Side-chain substitutions in a nanobody designed against a thioredoxin family protein

The target is a thioredoxin family protein from a Gemmatimonadota bacterium.

Target sequence: MKSCSVELVYFSGCPNAGLARDNIRAALLEVGRDDRWVEWDQEEAATPARYKPFSSPTVLVNGQDVQDVMGSPGTGMGRSCRAGDTPSVHQIVKAIRGNG

Starting nanobody, numbered sequentially rather than by an antibody scheme: QVQLQESGGGLVQAGGSLTLSCAVSGLTSSNNPMGWFRQAPGKEREFVAAIVGPGNITYYTDSVKGRFTISRDNAKNTVFLQMNSLKPEDTAVYYCAAEILGTVIRVNRESFYKYWGQGTQVTVSS

In silico complex, binder last:
Amino acid sequence: MKSCSVELVYFSGCPNAGLARDNIRAALLEVGRDDRWVEWDQEEAATPARYKPFSSPTVLVNGQDVQDVMGSPGTGMGRSCRAGDTPSVHQIVKAIRGNG
Amino acid sequence: QVQLQESGGGLVQAGGSLTLSCAVSGLTSSNNPMGWFRQAPGKEREFVAAIVGPGNITYYTDSVKGRFTISRDNAKNTVFLQMNSLKPEDTAVYYCAAEILGTVIRVNRESFYKYWGQGTQVTVSS
Repeated sequence: MKSCSVELVYFSGCPNAGLARDNIRAALLEVGRDDRWVEWDQEEAATPARYKPFSSPTVLVNGQDVQDVMGSPGTGMGRSCRAGDTPSVHQIVKAIRGNG
Repeated sequence: QVQLQESGGGLVQAGGSLTLSCAVSGLTSSNNPMGWFRQAPGKEREFVAAIVGPGNITYYTDSVKGRFTISRDNAKNTVFLQMNSLKPEDTAVYYCAAEILGTVIRVNRESFYKYWGQGTQVTVSS
């Protein structure tokens, strides 16, 4: 049936990755999807370059930032780790159901 | 018991193509993360490609993106790596890897994968 990729981008020093994981799990449960997602650590050399400009944590659904669904790309803020910027369950659910 | 067996390696000229296969036994789900890694002489083993389910979503290291394609045939329980536009720097032993547990998928990490094949040699001559 229709597939939907979910990816978490973070760096290992960011304490907010845990909250992002909790929110992804809650969103997947709400939409009835398998409790699995891909993670990228921005500090690993092997992480593809496309993931390194995102702030931490960022959740991508089908490759698109859930906080950027209305067509606004990442602001170029670079690597930031703020609790208030952690993607919410609602934002993730909305992205999965409609991709926007 | 989970077992992975790679095949299809060999000698090929630069610019050529080669298809690697990974026969999988002992796994009961087609959604398991599968990956290809490679190790060149004197180098550490590095991530090449991964395929995760459901939906067979694929990921690639930057140096092979656009040239290599990972796929799988669930009926044959086999994972493939199609390698096009081969370069001498692609010369390596290629390993198939699998994981059956876990919520968090670290496709590019060796330590994420519990099961490994024995490897198949790919040599690209200039």

All structures and changes in binding described here were predicted by computation, and none was measured in the laboratory.

Variant 1. All told, the Asn108Phe variant was predicted to bind the target far more weakly than the starting design. Asn108, in the binder's CDR3 loop, had rested against target Trp40 and hydrogen-bonded to target Glu44. With phenylalanine, the binder could not be placed reliably on the target. The ring cannot form that hydrogen bond and may have been too bulky for the site. The starting sequence remained the working design.

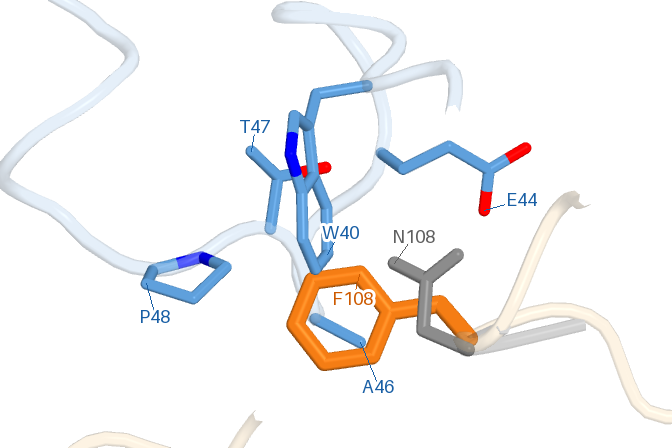
Asn108Phe beside target Trp40, Glu44 and Ala46, with the old side chain in gray, the new one in orange and target residues in blue. Throughout, dashed lines are the polar contacts of just the one model drawn; the description keeps to bonds found in a majority of the models.

Variant 2. For the Asn31Ile/Tyr59Asn variant, the predicted strength of binding fell sharply, and the pair was discarded. Asn31 in CDR1 had only grazed target Arg36, whereas Tyr59 in CDR2 had lain against target Val38 and Trp40. No dependable complex emerged for the variant. Losing an aromatic ring from a hydrophobic patch is the likelier cause, although the two substitutions were not tested separately.

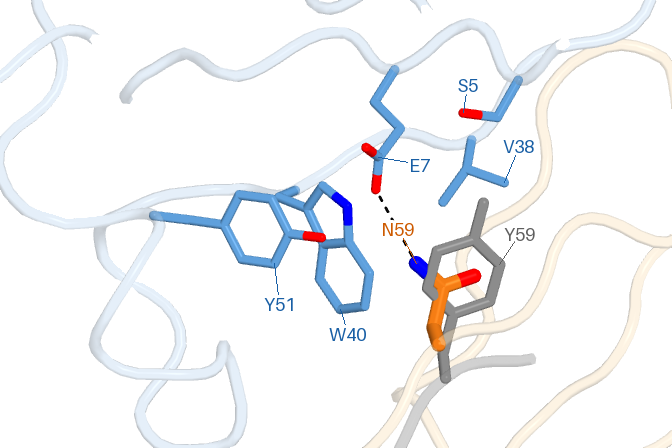
Tyr59Asn with target Glu7, Val38, Trp40 and Tyr51.

Variant 3. With Gly102Leu in CDR3, modelled binding to the target dropped. The glycine backbone had hydrogen-bonded to target Arg36. Leucine made side-chain contact with that arginine instead, and the neighboring binder residue Thr103 lost its packing against target Trp37. A large nonpolar side chain may have disturbed the seating of the loop, and glycine was retained.

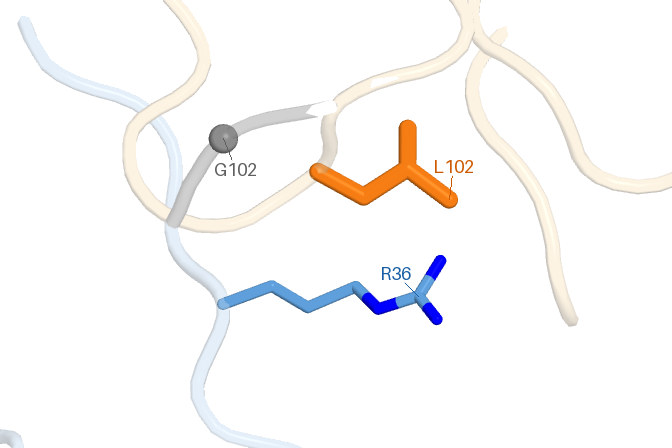
Gly102Leu beside target Arg36.

Variant 4. When introduced into CDR3, Arg109Ile had essentially no effect on predicted binding. Arginine had formed salt bridges with target Asp41 and Glu44. Isoleucine kept only the packing against Glu44, and binder Arg106 also lost its hydrogen bond to target Tyr10. These polar contacts apparently contributed little net benefit in this design, perhaps because water competes well for such groups. The substitution was not adopted.

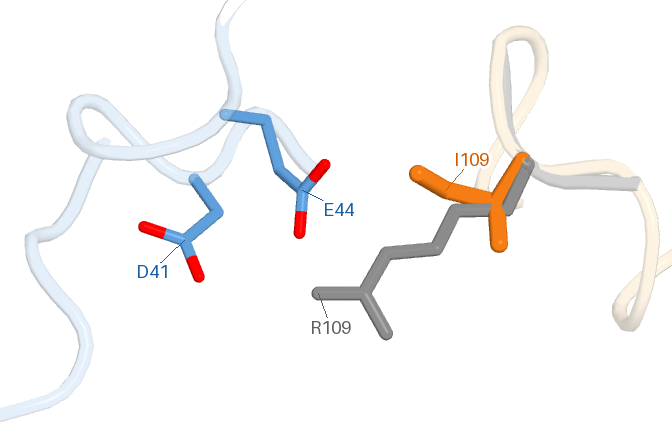
Arg109Ile with target Asp41 and Glu44.

Variant 5. Asn108Gly left the computed stability of the complex about the same. Glycine gave up the hydrogen bond to target Glu44 and only brushed target Trp40 and Ala46, while binder Arg106 lost its contacts with target Tyr10 and Glu39. The asparagine side chain thus seemed dispensable, which points to bulk, more than a missing hydrogen bond, as the difficulty with phenylalanine. The working design was unchanged.

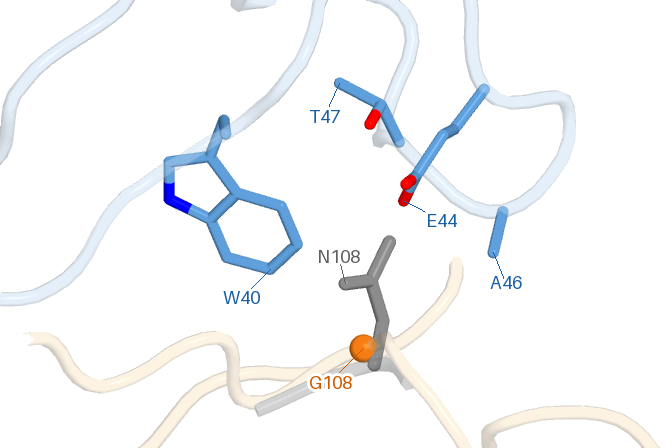
Asn108Gly with target Trp40, Glu44, Ala46 and Thr47.

Variant 6. In the Gly102Asp/Thr103Ala variant, the predicted association with the target was weaker than in the working design. Aspartate lost the backbone hydrogen bond that glycine had made to target Arg36 and formed no salt bridge in return. Alanine preserved the main-chain pairing with target Trp37, but lacked threonine's packing on target Asp35 and Trp37 and its hydrogen bond to the Asp35 backbone. Binder Arg106 again lost contact with target Tyr10 and Glu39. Either substitution could have been responsible, and neither was kept.

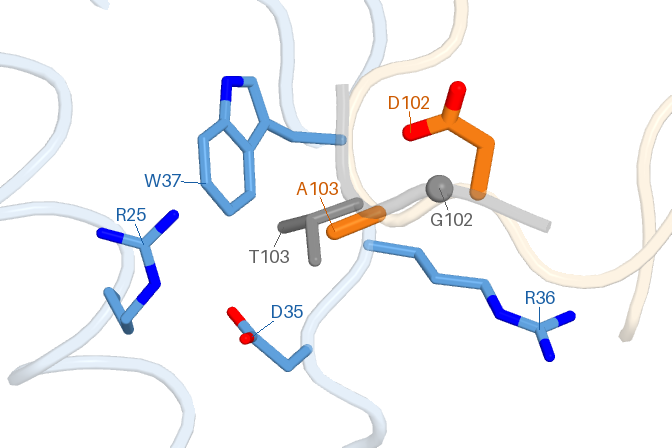
Gly102Asp/Thr103Ala with target Arg25, Asp35, Arg36 and Trp37.

Variant 7. Overall, the Ile57Thr variant was predicted to bind about as well as the working design. This CDR2 position lay against target Ser5 both before and after the change. Threonine shares isoleucine's branching at the beta carbon, and a contact with a small polar residue probably has little need of the larger hydrophobic group. Isoleucine stayed in place.

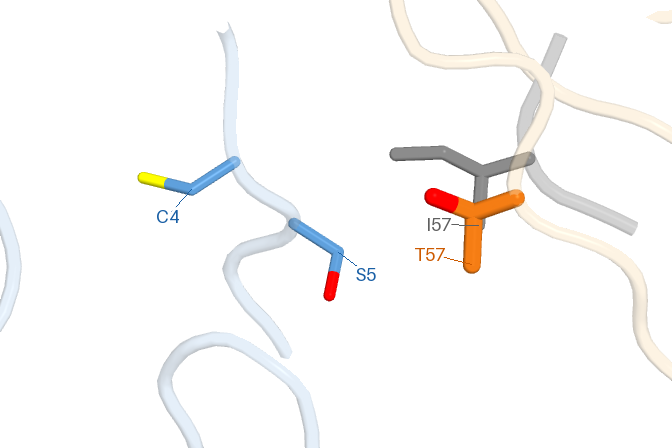
Ile57Thr beside target Cys4 and Ser5.

Variant 8. For the Arg106His/Asn108Ser variant, the predicted strength of binding grew, and it became the working design. Histidine kept arginine's packing on target Glu39 but not its hydrogen bond to target Tyr10 or its salt bridge with target Glu44. Serine settled against target Ala46, giving up asparagine's contacts with target Trp40 and Glu44. Binder Ile105 no longer packed on target Trp37, and binder Arg109 lost its salt bridge with target Asp41 and its packing on Glu44. These losses do not explain the gain. Shorter side chains may have fitted better, but neither substitution can be credited alone.

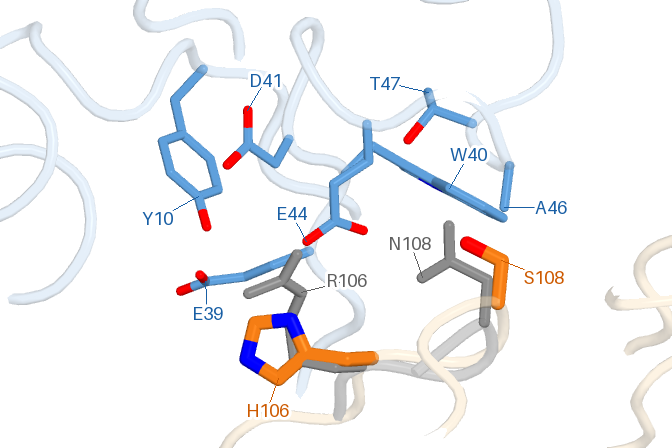
Arg106His/Asn108Ser with target Tyr10, Glu39, Trp40, Glu44 and Ala46.

Variant 9. With Tyr59Phe/Thr103Asp, modelled binding declined, and the pair was set aside. Phenylalanine preserved tyrosine's contacts with target Val38 and Trp40 and also met target Glu7. Aspartate lost threonine's packing on target Asp35 and Trp37, along with the main-chain hydrogen bond to Trp37, and made only glancing contact with Trp37 and Arg36. Binder Gly102 and Arg109 regained their bonds to target Arg36 and Asp41, respectively. The contacts implicate Thr103Asp, possibly through repulsion from Asp35, although its effect was not isolated.

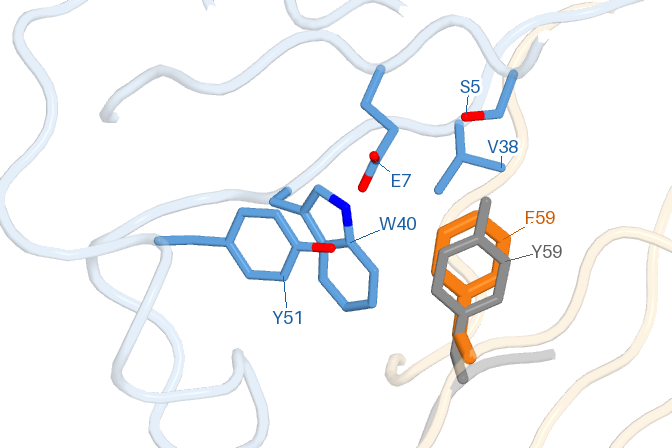
Tyr59Phe with target Glu7, Val38, Trp40 and Tyr51.

Variant 10. When introduced into the working design, Gly102Ser improved predicted binding and was carried forward. Glycine by now made only marginal contact with target Arg36, and serine did the same, so the contacts offer no explanation. Serine may have restricted the flexibility of the loop without the bulk of leucine or the charge of aspartate.

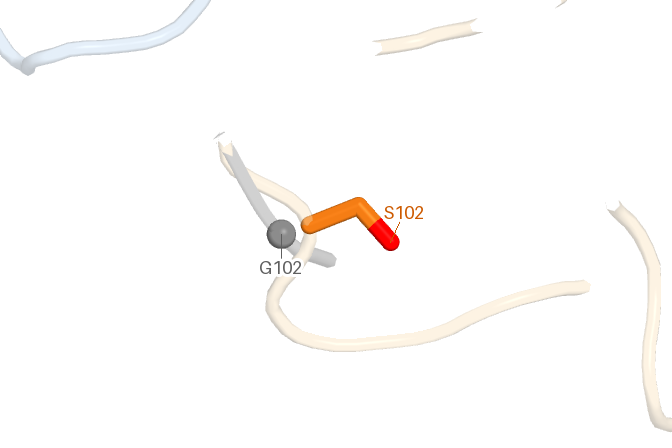
Gly102Ser, with no target residue close enough to be drawn.

Variant 11. Val107Pro stabilized the modelled complex and joined the working design. Proline occupied the same place in CDR3 as valine, against target Val38 and Trp40, while the binder's framework residue Asp62 lost its packing on target Pro48. Since no new contact appeared, the benefit may have come from the proline ring, which can hold the backbone in a suitable shape while still offering a nonpolar surface.

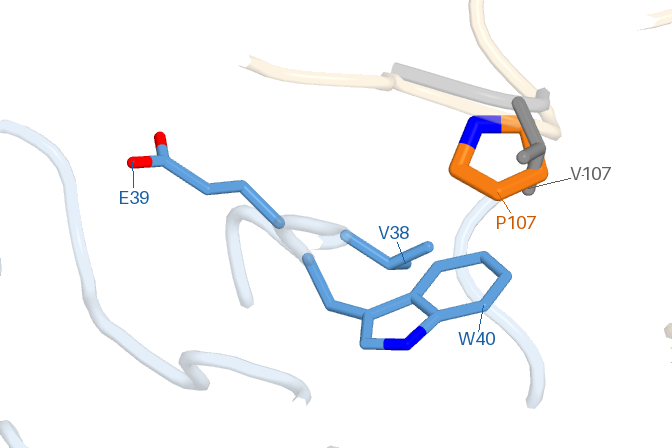
Val107Pro with target Val38, Glu39 and Trp40.

Variant 12. With Ile57Thr applied to the updated sequence, the predicted association was about as strong as in the working design. Threonine now only skimmed target Ser5, against which isoleucine had packed. That the contact could loosen without evident cost suggests it was a minor one. Isoleucine was again retained.

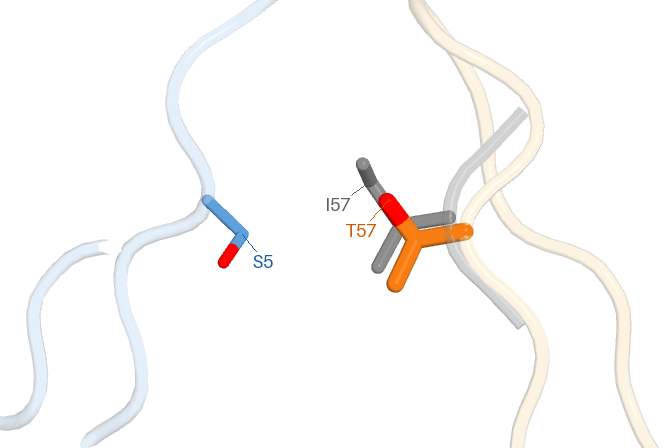
Ile57Thr beside target Ser5.

Variant 13. On balance, the Asn31Asp variant was expected to bind no differently and was not taken up. Asparagine had lain just within reach of target Arg36. Aspartate made no persistent contact with the target, although binder Leu101 came to rest against Arg36. A negative charge in the general vicinity of an arginine was not enough to produce a salt bridge.

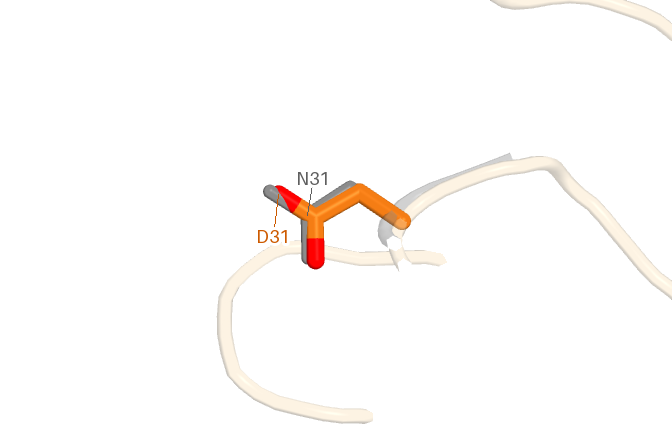
Asn31Asp, with no target residue near enough to be shown.

Variant 14. For the Ile57Leu/Arg109His variant, the predicted strength of binding shrank greatly. Ile57 had contacted target Ser5, and Arg109 had formed a salt bridge with target Glu44, but the variant yielded no trustworthy binding arrangement. Histidine is shorter than arginine and mostly uncharged at neutral pH, and leucine branches differently from isoleucine. Both positions had tolerated other substitutions, so the cause remained uncertain. Neither change was kept.

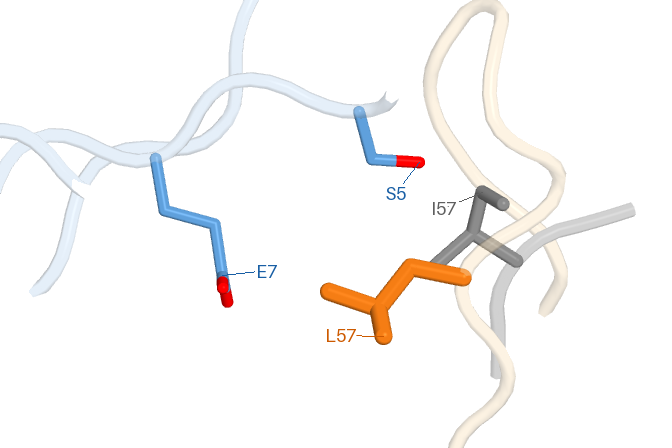
Ile57Leu with target Ser5 and Glu7.

Variant 15. With Arg109Tyr, modelled binding decreased, and arginine was retained. Tyrosine lay against target Glu44 in place of the salt bridge, and binder Asp62 recovered its packing on target Pro48. Because isoleucine had been tolerated here, loss of charge is an incomplete explanation. The ring may have fitted poorly, or the salt bridge may have mattered more once binder Arg106 had been replaced.

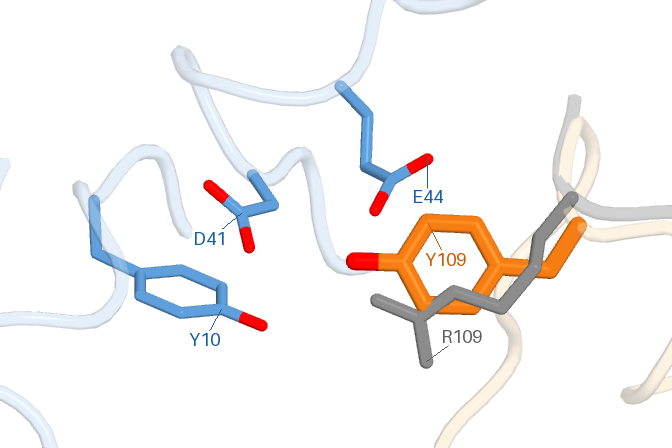
Arg109Tyr with target Tyr10, Asp41 and Glu44.

Variant 16. When introduced into the working design, Ser108Thr severely impaired predicted binding and was rejected. Serine had rested on target Ala46, whereas threonine contacted target Trp40. Binder Ile105 gained packing on target Arg36 and Trp37, but binder Asp62 lost its hydrogen bond to the backbone of target Ala49. Since the larger asparagine had been accommodated earlier, threonine's branching next to the backbone, more than its size, may have shifted the binder.

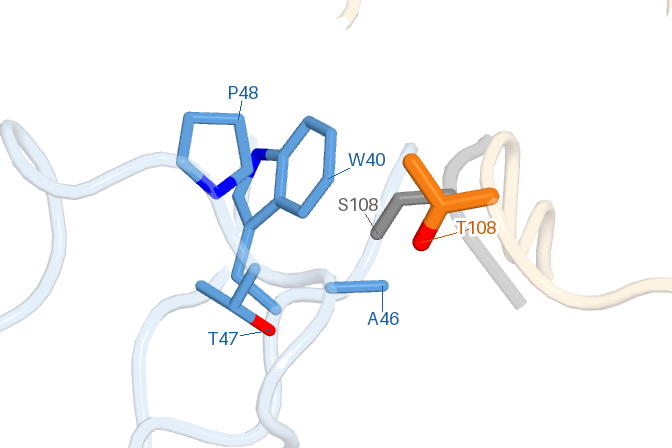
Ser108Thr with target Trp40, Ala46, Thr47 and Pro48.

The best design was therefore variant 11, which carried Gly102Ser/Arg106His/Val107Pro/Asn108Ser. It was predicted to bind far better than the starting nanobody, and its interface was modelled with confidence.

Final sequence: QVQLQESGGGLVQAGGSLTLSCAVSGLTSSNNPMGWFRQAPGKEREFVAAIVGPGNITYYTDSVKGRFTISRDNAKNTVFLQMNSLKPEDTAVYYCAAEILSTVIHPSRESFYKYWGQGTQVTVSS

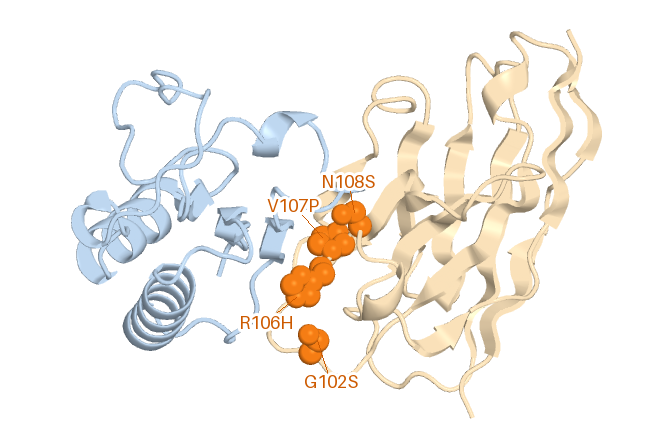
The whole final complex, with the target in pale blue, the binder in pale orange and the side chains that differ from the start as orange spheres.

For this target, the predictions favor a CDR3 that runs along the segment from Asp35 to Trp40. Binder Thr103 and Ile105 supplied main-chain hydrogen bonds to target Trp37 and Glu39, with Val104 packing against both. Target Val38 and Trp40 formed a hydrophobic patch, covered by an aromatic ring at binder position 59, by Ile105 and by Pro107, which was preferred to valine. Around this core, the favored binder residues were serine at 102, histidine at 106 together with serine at 108, and arginine at 109 facing target Glu44. Binder Asp62 added a hydrogen bond to the backbone of target Ala49, while positions 31 and 57 accepted aspartate and threonine, respectively, with little effect.

The predictions argue against phenylalanine or threonine at binder position 108, leucine at 102 and tyrosine at 109. Replacing Thr103, removing the ring at 59, and introducing aspartate at 102, isoleucine at 31, leucine at 57 or histidine at 109 also call for caution, although each was seen only alongside another substitution. The predicted gains came with compact side chains in CDR3, and did not depend on adding salt bridges or hydrogen bonds.